# Design review: a nanobody against a bacterial HEPN domain-containing protein

The target is a bacterial HEPN domain-containing protein.

Target sequence: MPANLLIVKAKRFIQSANVLEKDGDYDSAASRLYYAMFFIAQVLLDTKSIAYSSHKAVISGFGQHFVKTGEFDPRFHRALISGFGRRQLGDYAVESGLQRSDIEAMRKDVEAFLASAQEWVKQAS

Starting nanobody, numbered sequentially along the chain: AVQLQASGGGFVQPGGSLRLSCAASGFTEDIIAMGWFRQAPGKEREFVSAIILSIGYTYYADSVKGRFTISRDNSKNTVYLQMNSLRAEDTATYYCAADEYGFGSKPEDYDYWGQGTQVTVSS

The predicted pose of the binder on its target:
């Protein structure tokens, strides 16, 4: 998928998360925010001509190619890993205890990640 | 400085079990994963198993799935590899490794390495 379409998709997922948050569906909001970050990571890897076919590989690759290098804040990688863990371990809405404040914190991370990624793409182009 | 000490190797018959331990010191929050690799004489070092420390997610090489289990001790910086149903092809030096800012499956992905412990499976 072209990088500009992935950025558009990430923005749509953030918007969907905002709607789900207002509706009190925090698990669905968190899922949308995770996928937004995942698409952003794919865009970044594409700028270095790297593509992976699995969630694990994309997230690990982002850490290795963008965080180890000092180019991106480790907080974004930690947010991706947290979201990945929730997806893989069978996230339980009641057991997870996700609250509105958790979603607000995740959204701030995702929006900062998007802004940093868009700036990176401008400089790379 | 991150230091890794692997132990628990030995001789065992086919079908037997061993438990490896890897004690870590000097860890920072930037260490994402700990895991095990192995190397038989004349062969490349190959991935066995790893665990993402923050979330407890485990992953395995296909050749060991269902037989090996990686785990960690929350009260210590220690990772374990329980090896069951051992086979002759599991004979190797086993290395504990730690991955900074990643959780890969290739030796070049891992930044810190222990000295290794020998596992020999022989009838």

All structures here are modelled, and the effects on binding are predicted from them rather than measured.

## The CDR2 and CDR3 contact surfaces

Round 1 makes Y59D/Y101R/F103W/D111N and comes out far behind the starting design in the prediction. In that parent, Y59 of CDR2 rests against target K56. In CDR3, Y101 lies on target V67, K68 and P74, F103 sits among target K56, I59, S60 and I81, and D111 forms a salt bridge with target K68. The edits remove the tyrosine rings, enlarge the ring at 103 and neutralize the aspartate. The variant has no reliable placement on the target, and no single edit can be blamed.

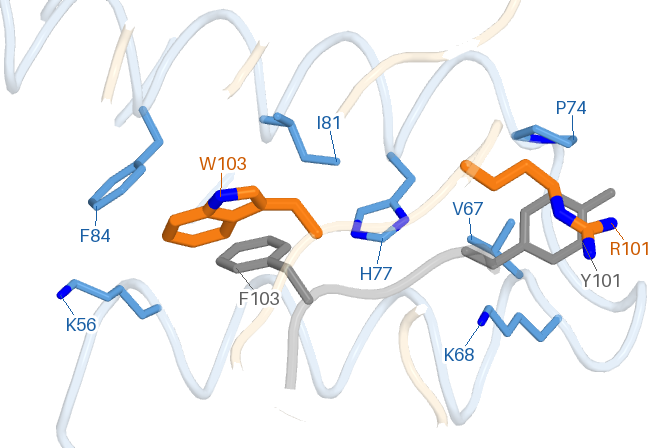
F103W and Y101R, with old side chains in gray and new ones in orange, near target residues in blue that include K56, K68 and I81. Dashes in these pictures mark polar contacts in a single prediction; the description keeps to bonds found in a majority of the models.

Round 2, Y57F, is about level with the parent in the prediction and is not kept. This CDR2 tyrosine lies against target F84 and Q88, and phenylalanine keeps those contacts while also touching target K56. Elsewhere, binder D30 gains a salt bridge with target R78, with no clear net benefit. In this parent, the ring at 57 appears sufficient without its hydroxyl.

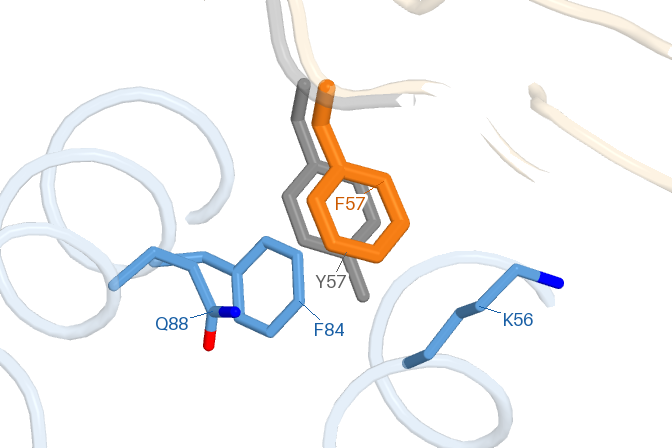
Y57F beside target K56, F84 and Q88.

With E29K/Y57N/Y59S/S105T, round 3 falls far behind. Binder E29 in CDR1 only grazes target R78, as binder S105 in CDR3 does target K56. Binder Y57 and Y59 make firmer contacts, covering target F84, Q88 and K56 between them. Small polar side chains would give up much of that surface, and a lysine at 29 could repel target R78. Both explanations are inferences, since the variant's binding geometry is uncertain.

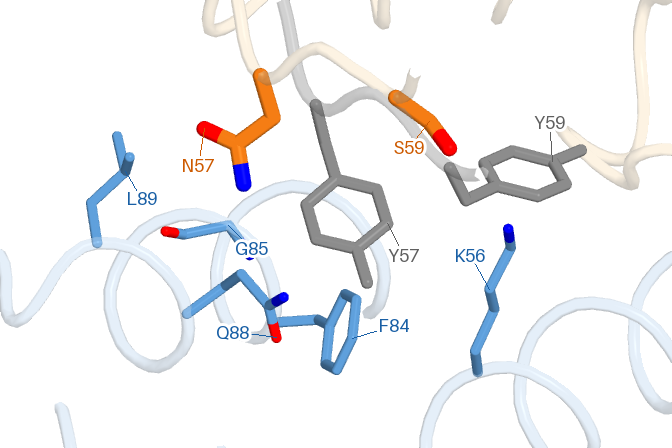
Y57N and Y59S near target K56, F84 and Q88.

Round 4 tries I55Y in CDR2, and the prediction puts it behind the parent, which is still the starting design. The isoleucine fits against target I81 and G85, where glycine's lack of a side chain lets a neighbour approach the helix closely. A longer, polar-tipped tyrosine may fit that spot poorly, though it yields no dependable model to confirm this.

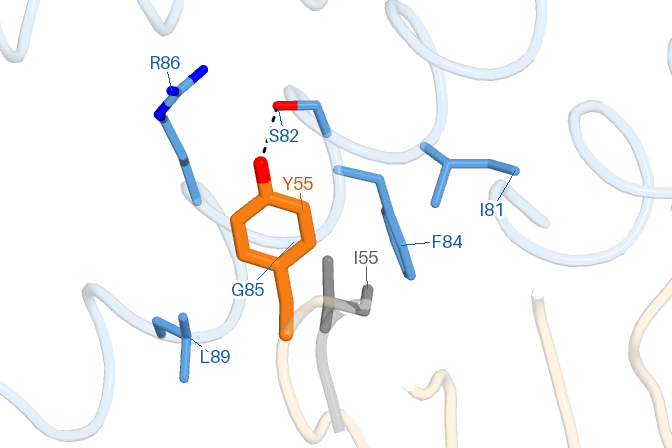
I55Y with target I81, F84, G85 and L89.

## CDR3 between target S60, K68 and H77

Round 5 makes Y101Q and comes out ahead in the prediction, so it becomes the parent. Where the tyrosine lies on target V67, K68 and P74, the glutamine lies against target S60 and Q64, and its backbone hydrogen-bonds to target H77.

The surrounding contacts shift too. Binder Y57 gains a hydrogen bond to target K56, the backbone of binder G102 bonds to target S60, and binder F103 reaches target F84. In exchange, binder Y59 leaves target K56, and target K68 loses its salt bridge with binder D99 and its bond to the backbone of binder E100. A slimmer polar residue seems to let CDR3 settle against the target's helices, which apparently outweighs the contacts given up at the K68 loop.

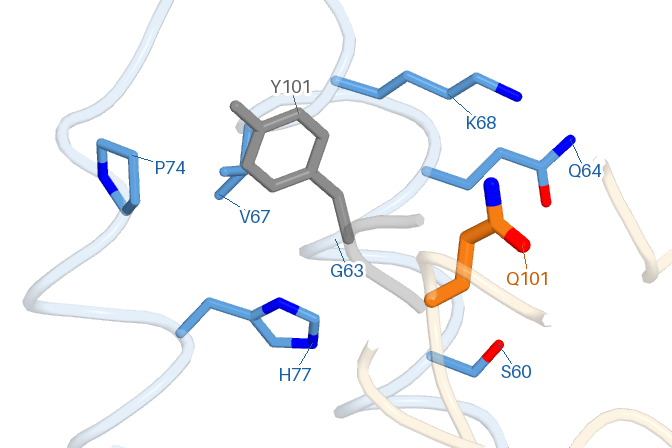
Y101Q among target S60, Q64, V67, K68, P74 and H77.

Y57L/Q101Y/G102E/D111L leaves round 6 far behind the new parent. Besides reversing the previous edit, it removes the groups through which binder Y57 hydrogen-bonds to target K56 and binder D111 pairs with target K68. It also adds a charged side chain at 102, where the backbone approaches target S60. Any of these could contribute, and the variant finds no well-defined position on the target.

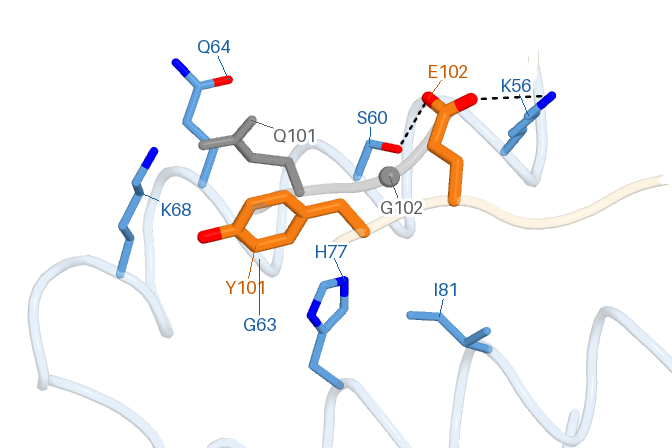
Q101Y and G102E near target S60, Q64, K68 and H77.

In round 7, D99E makes essentially no difference to the prediction, and the parent stays. Neither acid holds a steady contact with the target from this CDR3 position, so the extra length appears to have nothing to act on.

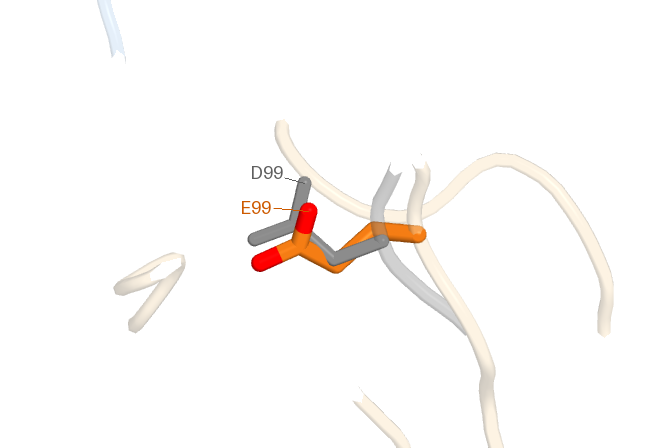
D99E, with no target residue near enough to be drawn.

Q101S puts round 8 ahead in the prediction and is carried forward. Serine keeps the contact with target S60 and the backbone hydrogen bond to target H77, while the glutamine's contact with target Q64 drops out. No new contact explains the gain. A short polar side chain may simply be easier to accommodate, with less flexibility to lose on binding.

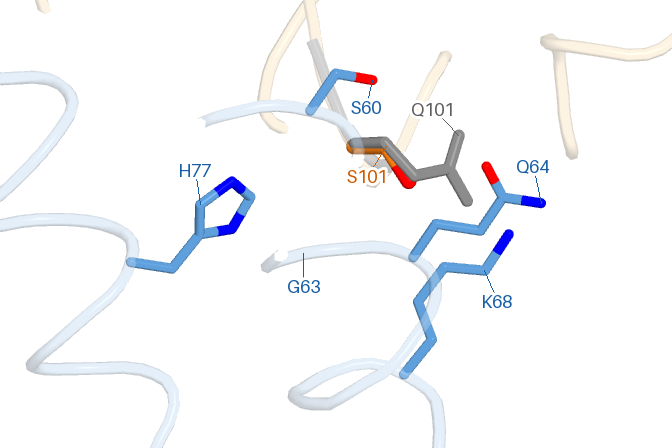
Q101S beside target S60, G63, Q64 and H77.

## CDR1 and the CDR3 loop

Round 9 combines A33S/Y57F/E100D/S101Y and trails the parent by a wide margin. Binder A33 in CDR1 has no lasting target contact, and binder E100 leans on target K68. Phenylalanine at 57 cannot make the hydrogen bond that Y57 now has with target K56, so the neutral result of round 2 need not carry over. Rounds 5 and 8 make tyrosine at 101 a likely liability, but the modelled complex is too uncertain to show what gives way.

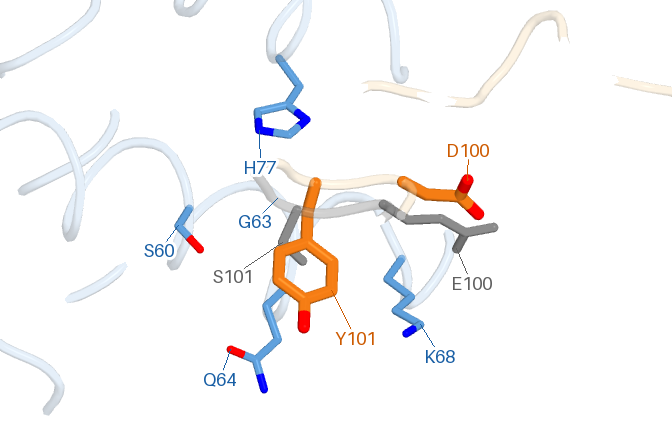
S101Y and E100D near target S60, Q64, K68 and H77.

The prediction for round 10, D30E/Y57W/S101G/G102S, is far behind the parent's. In the parent, binder D30 forms a salt bridge with target R78, and binder Y57 sits among target K56, F84 and Q88, where tryptophan would need more room. Swapping the serine and glycine preserves CDR3's composition but moves its flexible point, which may disturb the backbone bonds to target H77 and S60. No trustworthy arrangement emerges, and the effects cannot be separated.

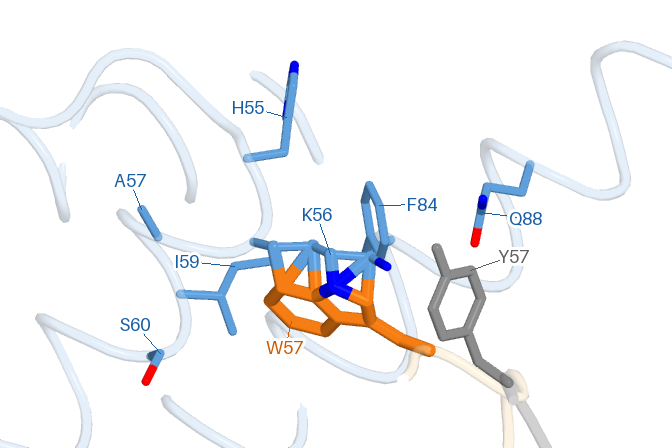
Y57W with target K56, I59, F84 and Q88.

Round 11 introduces E29D/I32V/S101Y/K106S and comes out far behind. In CDR1, position 29 loses its backbone hydrogen bond to target R78, and the shorter valine at 32 keeps target I81 but no longer reaches target H77. Binder position 106 has no steady contact in either form.

Tyrosine at 101 returns to target V67, K68 and P74, and the starting pattern returns with it. Binder Y59 again touches target K56, and binder D99 and E100 again engage target K68. The contacts that binder Y57, G102 and F103 gained in round 5 disappear. This reversal suggests that residue 101 selects between two seatings of the nanobody, although the other edits may share the cost.

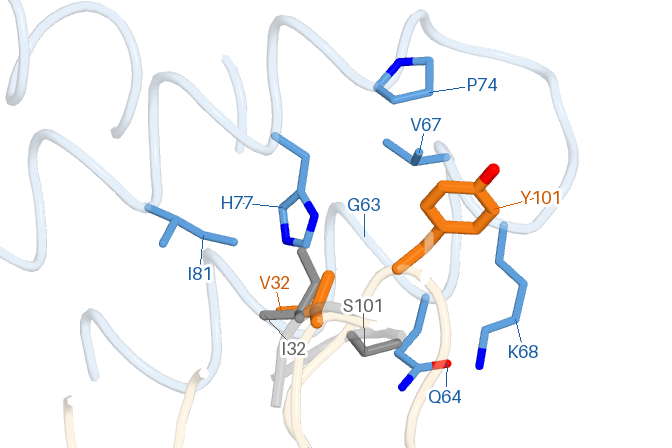
S101Y and I32V among target V67, K68, P74, H77 and I81.

## Charged residues around target K68

Round 12, T58A/D99E/E100R/K106E, comes out ahead in the prediction, and all four edits pass into the parent. Binder positions 58, 99 and 106 have no steady target contact before or after. Arginine at 100 rests against target K68 as the glutamate does, but brings like charges close together, which would normally be unfavorable. The contacts at the edited positions therefore do not explain the gain. D99E alone is neutral in an earlier parent, and the other edits are never isolated, so the credit belongs to the set.

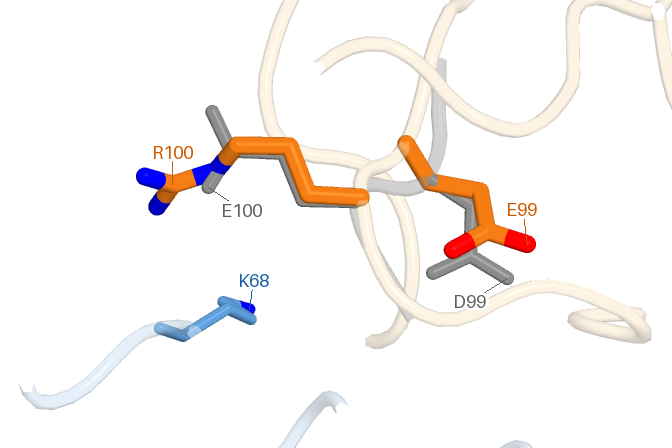
E100R and D99E with target K68.

With D30Q/Y57Q/S101L/D111E, round 13 lands far behind that parent and cannot be placed with confidence. Binder D30 has no steady contact in the parent. Binder S101, however, nestles against target S60 and Q64 and hydrogen-bonds to the backbone of Q64, while keeping its own backbone bond to target H77. Leucine would bring nonpolar bulk into this polar site. The variant also loses the ring at 57 and lengthens the acid that pairs with target K68, either of which could add to the loss.

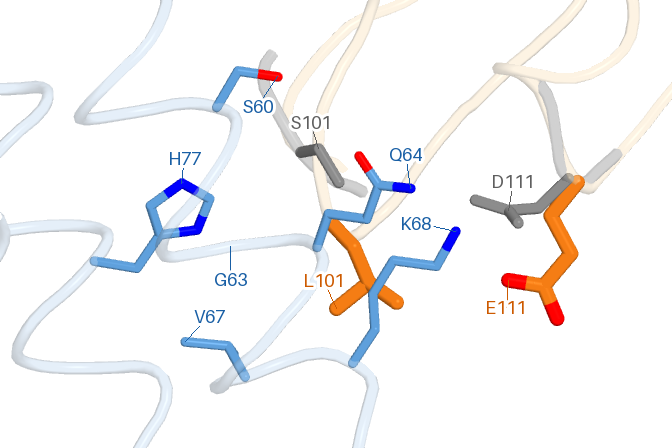
S101L and D111E, laid onto the parent's pose, near target S60, Q64, K68 and H77.

## The helical face around target K56, S60 and F84

Round 14 makes E29R/D30Q/R100K/F103L, and the prediction places it far behind. The two CDR1 positions hold no steady contact in the parent, and lysine at 100 preserves the positive charge. Binder F103 lies against target K56, I59 and F84, a patch that leucine may fill less well than a flat ring. That makes F103L a plausible cause, though it is not tested alone and the variant's pose is unresolved.

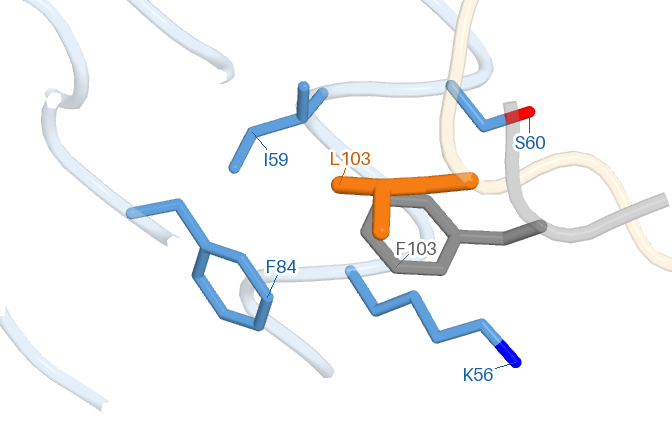
F103L beside target K56, I59, S60 and F84.

E29R/G56I/Y57F/S101K sends round 15 far behind as well, with no reliable model of the complex. Binder E29 and G56 make no lasting target contact, but replacing a glycine with branched isoleucine could strain CDR2. Y57F removes the hydroxyl available to target K56. Lysine at 101 puts a long, positive side chain in the serine's small site near target K68, where both size and charge may count against it.

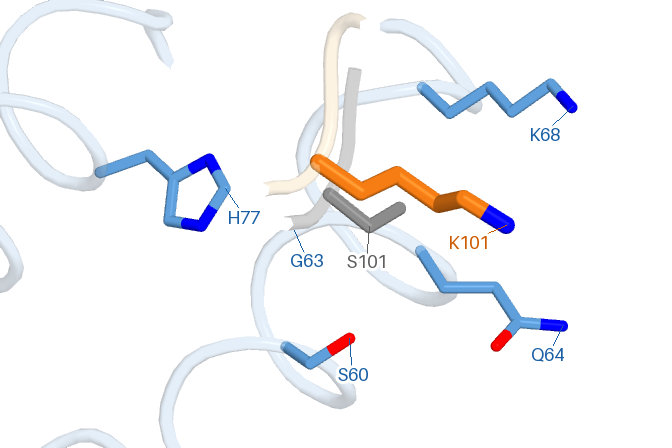
S101K near target S60, Q64, K68 and H77.

Round 16 tries I52L/G56A/Y57D/G102E and comes out a long way behind in the prediction. Binder I52 in CDR2 only brushes target I81, so the more direct interface changes are at 57 and 102. Acids there might seem to complement target K56, but aspartate cannot cover target F84 as a ring does, and glutamate may crowd the backbone's approach to target S60. Without a settled pose, these remain inferences.

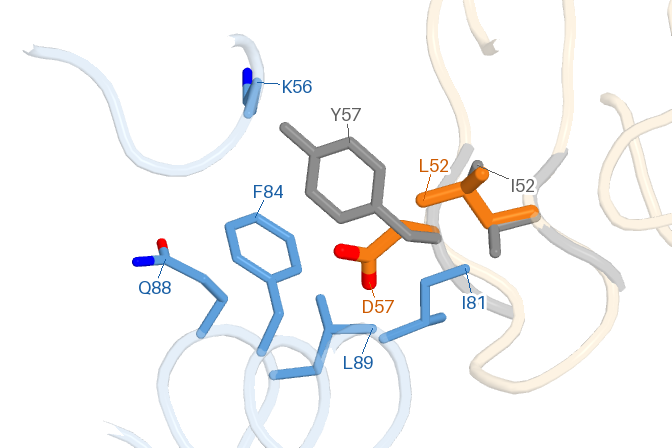
Y57D and I52L, laid onto the parent's pose, with target K56, I81, F84 and Q88.

In round 17, D30G/Y57K/S101R/G102I falls far behind the parent. Binder position 30 has no steady contact to lose, but lysine at 57 trades a hydrogen-bonding ring for a like charge beside target K56. Arginine and isoleucine add considerable bulk where CDR3 runs close to target S60 and Q64. Repulsion and crowding are both plausible, although the variant's placement is too doubtful to show either.

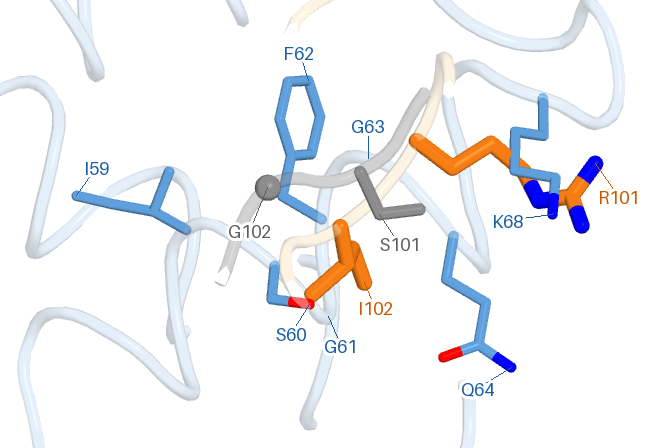
S101R and G102I, laid onto the parent's pose, near target I59, S60, G63 and Q64.

## The interface as a whole

The best design is the one from round 12, which comes out far ahead of the start in the prediction and has a confidently modelled interface. Relative to the start, it carries T58A/D99E/E100R/Y101S/K106E.

Final sequence: AVQLQASGGGFVQPGGSLRLSCAASGFTEDIIAMGWFRQAPGKEREFVSAIILSIGYAYYADSVKGRFTISRDNSKNTVYLQMNSLRAEDTATYYCAAERSGFGSEPEDYDYWGQGTQVTVSS

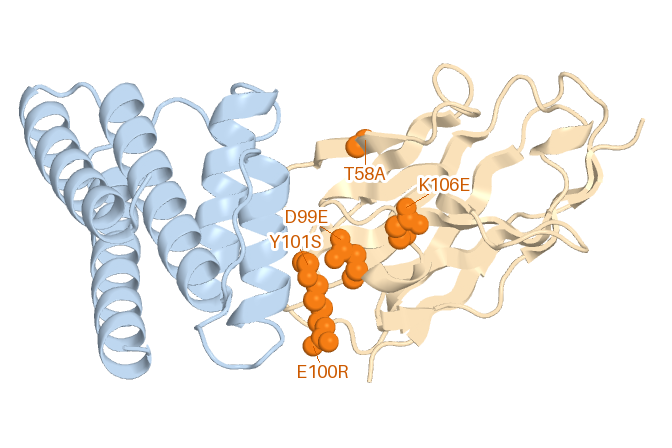
The whole final complex, with the target in pale blue, the binder in pale orange and the side chains that differ from the start as orange spheres.

The predictions favor a CDR3 that lies close against the target's helices. The clearest evidence is at binder position 101, where single edits put glutamine ahead of tyrosine and serine ahead of glutamine. A small polar residue there, followed by glycine at 102, goes with backbone hydrogen bonds to target H77 and S60.

Around that segment, the favored design supplies aliphatic and aromatic surface. Binder I32 covers target H77 and I81, and binder I55 covers target I81 and G85. The ring of binder F103 meets target K56, I59 and F84, while binder Y57 rests on target F84 and hydrogen-bonds to target K56. An acid at binder 111 pairs with target K68. Binder R100 belongs to a favorable set of edits, but does not show that the target prefers a positive charge there.

The predictions argue against tyrosine at binder 55 or 101. Bulky hydrophobic or positive residues at 101, a side chain at 102, a nonaromatic residue at 57, and replacements of F103 or D111 also look best avoided, although that evidence comes only from combined edits.